# Side-chain changes in a minibinder for ribosome-binding factor A

The target was ribosome-binding factor A from a Flavobacteriales bacterium.

Target sequence: MSIRQQKIQSLLRRELATIFQRESNILFNGRFITVTHVRITPDLANANVFLSIMASKDVKADLKMIDENNWKVRKLLGERVGKTMRIIPILTFKIDDSLDLAAQIDELLK

Starting binder sequence: SMEEDRVLINFNFKAQRIQYEAAKKGEEALRKAAEELKAQARKKFPDPDLRNEALWFINNLEKLLMDALKKKRAQ

All structures and effects on binding described here were predicted by computation, and none was measured.

## Step 1: Y20→I

Y20→I yielded a binder predicted to grip the target about as firmly as the starting design. In the binder's first helix, Y20 had rested against Q104 of the target's C-terminal helix. Isoleucine kept that contact and also reached target L101, suggesting that a branched hydrocarbon could stand in for the aromatic ring. The starting design remained the current lead.

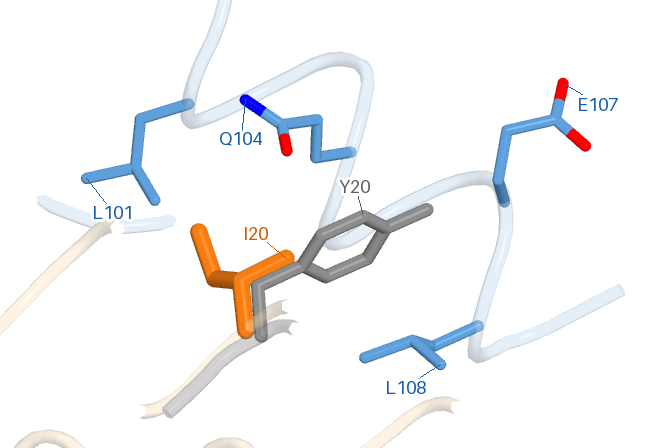
Y20→I beside target L101, Q104, E107 and L108, with the old side chain in gray, the new one in orange and target residues in blue. Only one of the repeated predictions is pictured each time, with dashes for its possible hydrogen bonds; the description keeps to bonds found in a majority of the models.

## Step 2: Y20→Q

The Y20→Q variant was predicted to bind less strongly than the current lead. Glutamine made no lasting contact with the target, and binder A23, A68 and K72 lost their hold on target L108, L109 and K110, respectively. Since tyrosine and isoleucine both served here, the position probably needed nonpolar bulk to seat the binder against the target's C-terminus. Y20 was retained.

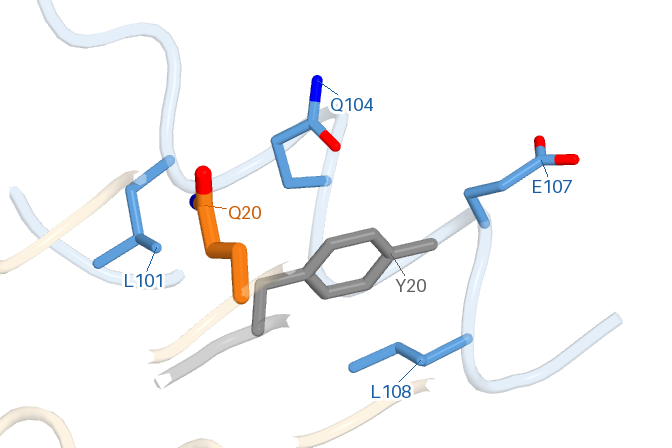
Y20→Q with target L101, Q104, E107 and L108.

## Step 3: L61→F

For this binder, L61→F hindered predicted binding. L61, in the third helix, had lain against target L101. Phenylalanine met target M54 and I105 instead, and binder Q16 and L64 also gained contacts, while binder F13 lost target S98. The new contacts brought no benefit, perhaps because the rigid ring was too bulky for the surfaces to settle together. The change was dropped.

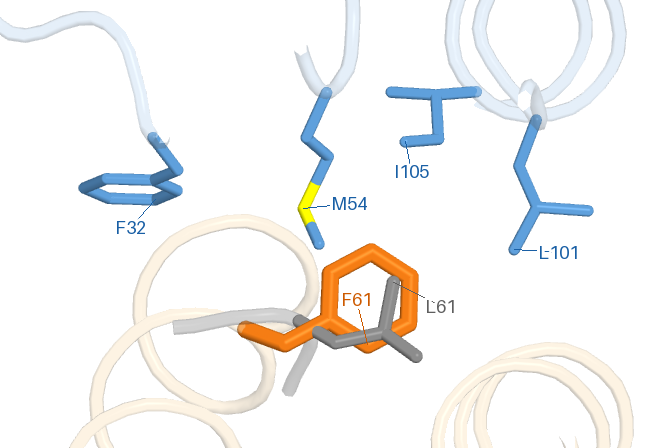
L61→F among target F32, M54, L101 and I105.

## Step 4: S1→L/F57→M

In the model, the S1→L/F57→M variant associated with the target less readily than the current lead. At the binder's N-terminus, leucine exchanged serine's glancing approach to target S10 and R14 for contact with K7. In the third helix, F57 had covered target F32, T34 and M54, whereas methionine found no stable partner. Losing the ring was a plausible cause, but the changes were not tested separately. Neither was kept.

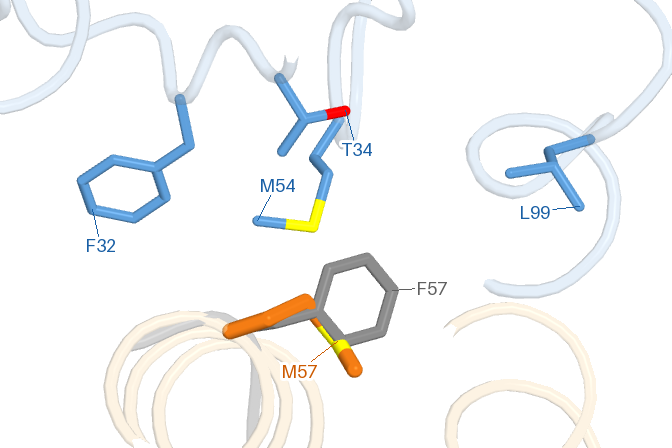
F57→M with target F32, T34, M54 and L99.

## Step 5: D5→N/L8→E

With D5→N/L8→E, the complex was expected to form far less readily than with the current lead. D5, in the binder's first helix, had hydrogen-bonded to target S10 and formed salt bridges with R13 and R14, while binder L8 had only grazed R13. The variant could not be placed reliably on the target, so its contacts were unknown. Asparagine lacks the charge that suits those arginines, although the glutamate at position 8 may also have contributed. Both changes were discarded.

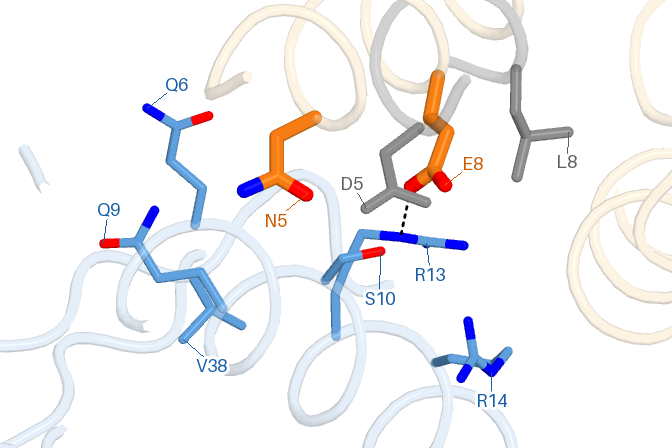
D5→N/L8→E with target Q6, Q9, S10, R13, R14 and V38.

## Step 6: A68→I

A68→I was judged neutral for predicted binding. A68, late in the binder's third helix, had touched target L109. Isoleucine extended this contact to I105 and L108, a natural match of aliphatic side chains, but binder L64 parted from target F32. The gain and the loss may have offset each other, and alanine stayed.

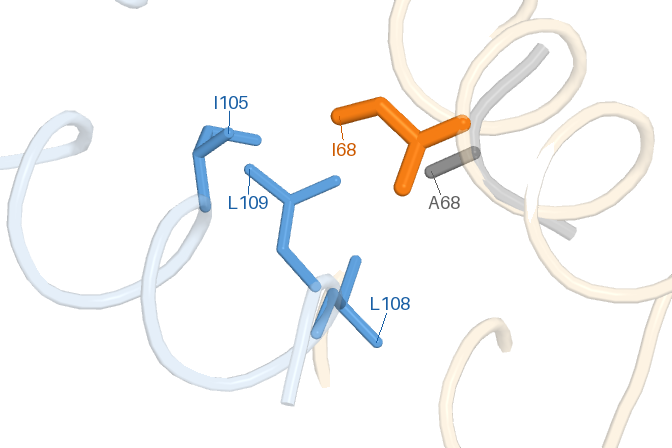
A68→I beside target I105, L108 and L109.

## Step 7: F13→H

F13→H gave a binder with a firmer predicted grip than the current lead. Both rings, projecting from the first helix, lay against S98 and L99 in the loop before the target's C-terminal helix, so the contacts did not explain the improvement. A smaller, more polar ring may have better suited a site containing a serine hydroxyl and loop backbone. This variant became the current lead.

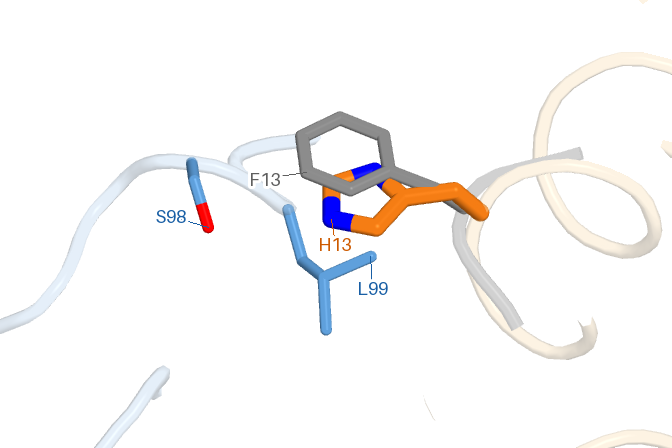
F13→H against target S98 and L99.

## Step 8: N12→L

The N12→L variant appeared, in the calculations, to bind more strongly than the current lead. N12, in the binder's first helix, had made no persistent contact, whereas leucine met target L99 alongside binder H13. Covering that nonpolar side chain with another probably outweighed the loss of contact between binder F57 and target T34. L12 was carried forward with H13.

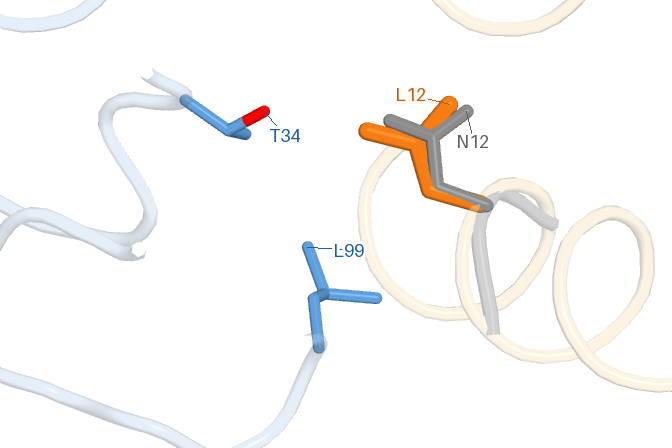
N12→L with target T34 and L99.

## Step 9: N60→G

N60→G left predicted binding essentially unchanged. N60, in the binder's third helix, had leaned on target F32, while glycine only skirted F32 and M54. Binder L61 and L64 gained contact with M54, but F57 lost F32, and binder Q16 lost a hydrogen bond to the backbone of target L99. Removing the side chain seemed to redistribute the packing without improving it, so the current lead kept N60.

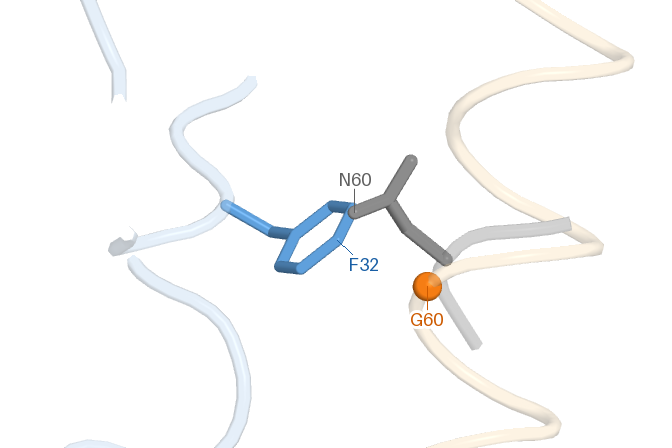
N60→G next to target F32.

## Step 10: E53→P

The E53→P variant was computed to associate far less readily than the current lead. From the binder's third helix, E53 had formed a salt bridge with target R13 and rested against A17. Proline maintained neither interaction, and binder Q16 again lost its hydrogen bond to target L99. Proline removes both the negative charge and a backbone NH that supports a helix, and either effect could have mattered. E53 was retained.

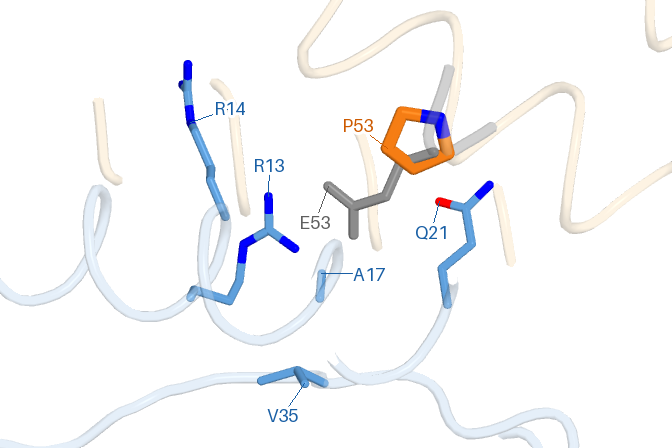
E53→P with target R13, R14, A17, Q21 and V35.

## Step 11: W56→Y/K72→Y

After W56→Y/K72→Y, the modelled complex formed about as readily as that of the current lead. Both positions lay in the binder's third helix. Y56 preserved tryptophan's contacts with target Q21 and F32, suggesting that either aromatic ring could fit. Y72 settled against target L109, where lysine had only brushed L108 through K110. Elsewhere, binder L64 gained target M54 and binder A23 lost target L108. The pair was not adopted.

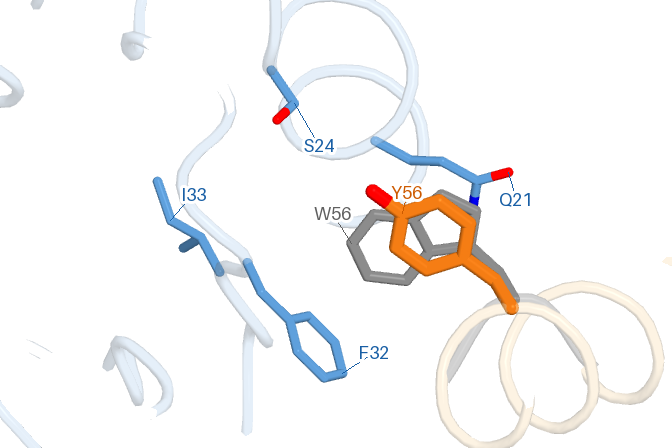
W56→Y with target Q21, S24, F32 and I33.

## Step 12: N52→Y

N52→Y counted as neither a gain nor a loss for predicted binding. N52, early in the binder's third helix, had no regular partner on the target, and tyrosine reached target Q21. Laying a ring against this polar side chain, probably at the rim of the interface, apparently added little. The current lead was unchanged.

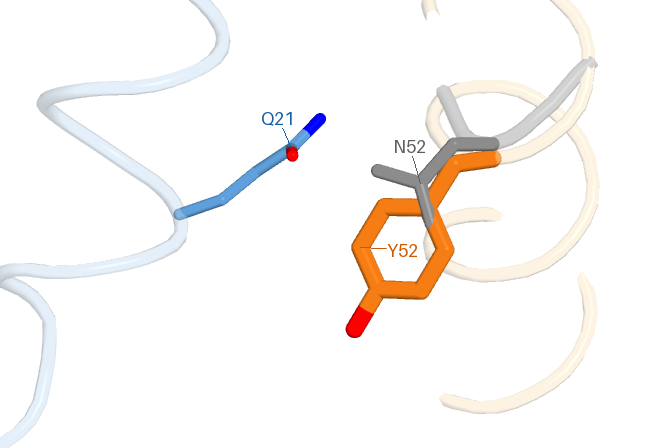
N52→Y beside target Q21.

## Step 13: N60→G/L61→A

N60→G/L61→A produced a binder predicted to hold the target more firmly than the current lead. Binder N60 and L61 had both contacted target F32, and L61 had also met L101. Now A61 lay against target M54, and G60 made only marginal contact. Around them, binder W56 gained target S24, L64 moved from A55 to M54, and L65 took over L101. Binder F57 lost F32, and Q16 lost its hydrogen bond to target L99.

Because N60→G alone had been neutral, the alanine appeared important, although it was never tested without the glycine. Together with the setback from L61→F, this suggested that less bulk let the third helix sit more snugly. Both changes joined L12 and H13 in the current lead.

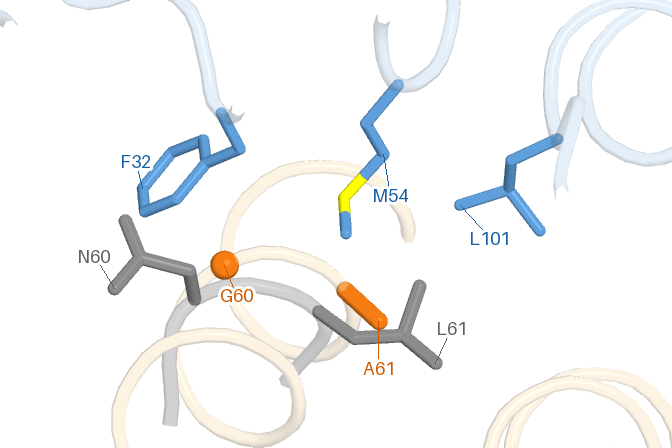
N60→G/L61→A with target F32, M54 and L101.

## Step 14: Q16→I/G60→K

Predictions indicated that the Q16→I/G60→K variant bound less strongly than the current lead. In the binder's first helix, I16 kept glutamine's contacts with target L99 and L101. K60 reached target F32, but binder E53 lost target A17 and binder W56 lost target S24. The long lysine may have displaced the third helix, though the isoleucine could not be ruled out as the cause. Neither change was kept.

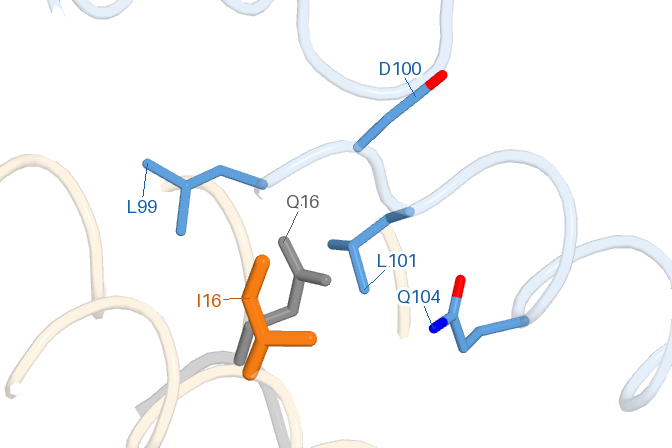
Q16→I with target L99, D100, L101 and Q104.

## Step 15: L65→E

L65→E greatly hindered predicted binding. L65, in the binder's third helix, had covered target L101, and glutamate made no sustained contact. The first helix rearranged its contacts too: binder Q16 lost its packing with target L99 and L101, and binder H13 left target S98. New hydrogen bonds from H13 to target Q104 and from Q16 to the L99 backbone did not compensate. A carboxylate was probably costly to bury beside this hydrophobic surface, and L65 stayed.

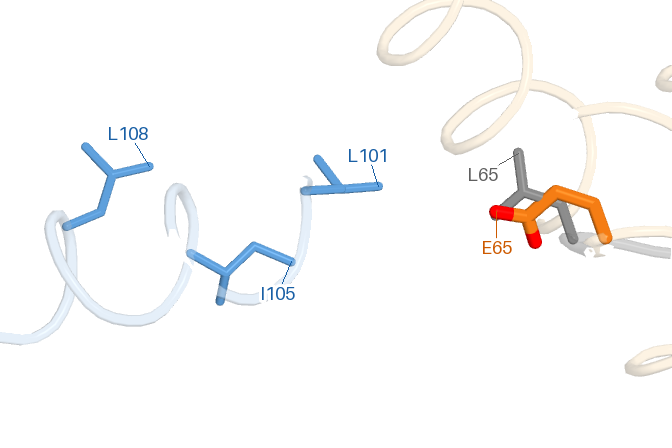
L65→E with target L101, I105 and L108.

## Step 16: N52→Q

The N52→Q variant was expected to associate as readily as the current lead. At this third-helix position, both amides only skimmed target Q21. As with tyrosine earlier, a longer side chain made little difference, consistent with a peripheral site. N52 was retained.

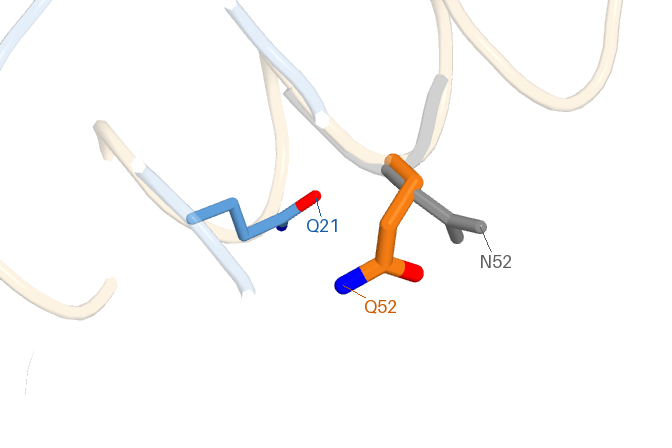
N52→Q beside target Q21.

## What the predictions favored

The best design came from step 13 and carried N12→L/F13→H/N60→G/L61→A. Its predicted binding was far better than that of the starting design, and its interface was modelled with confidence.

Final binder sequence: SMEEDRVLINFLHKAQRIQYEAAKKGEEALRKAAEELKAQARKKFPDPDLRNEALWFINGAEKLLMDALKKKRAQ

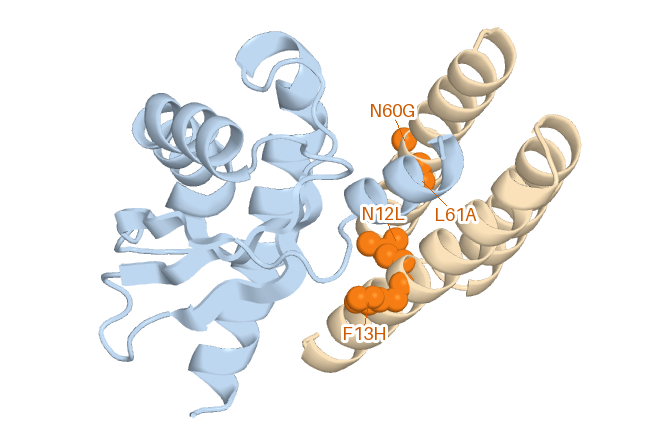
The final complex, with the target in pale blue, the binder in pale orange and the side chains that differ from the start as orange spheres.

Near the target's N-terminus, the predictions favored acidic binder residues: D5 and E53 paired with target R13, and D47 with R14. Variants that replaced D5 or E53 fared far worse, although neither isolated the effect of charge.

The target's C-terminal region mainly called for nonpolar partners. Binder L12 covered target L99, L65 covered L101, and tyrosine or isoleucine at position 20 met Q104. Histidine was preferred to phenylalanine at position 13, beside target S98 and L99. Between these regions, the models supported an aromatic residue at 56 against target Q21 and F32, retention of F57, and the small G60/A61 pair near target M54.

The predictions argued against proline at binder position 53, glutamate at 65, glutamine at 20 and phenylalanine at 61. Extra contacts from larger side chains at 52 and 68 brought no computed advantage.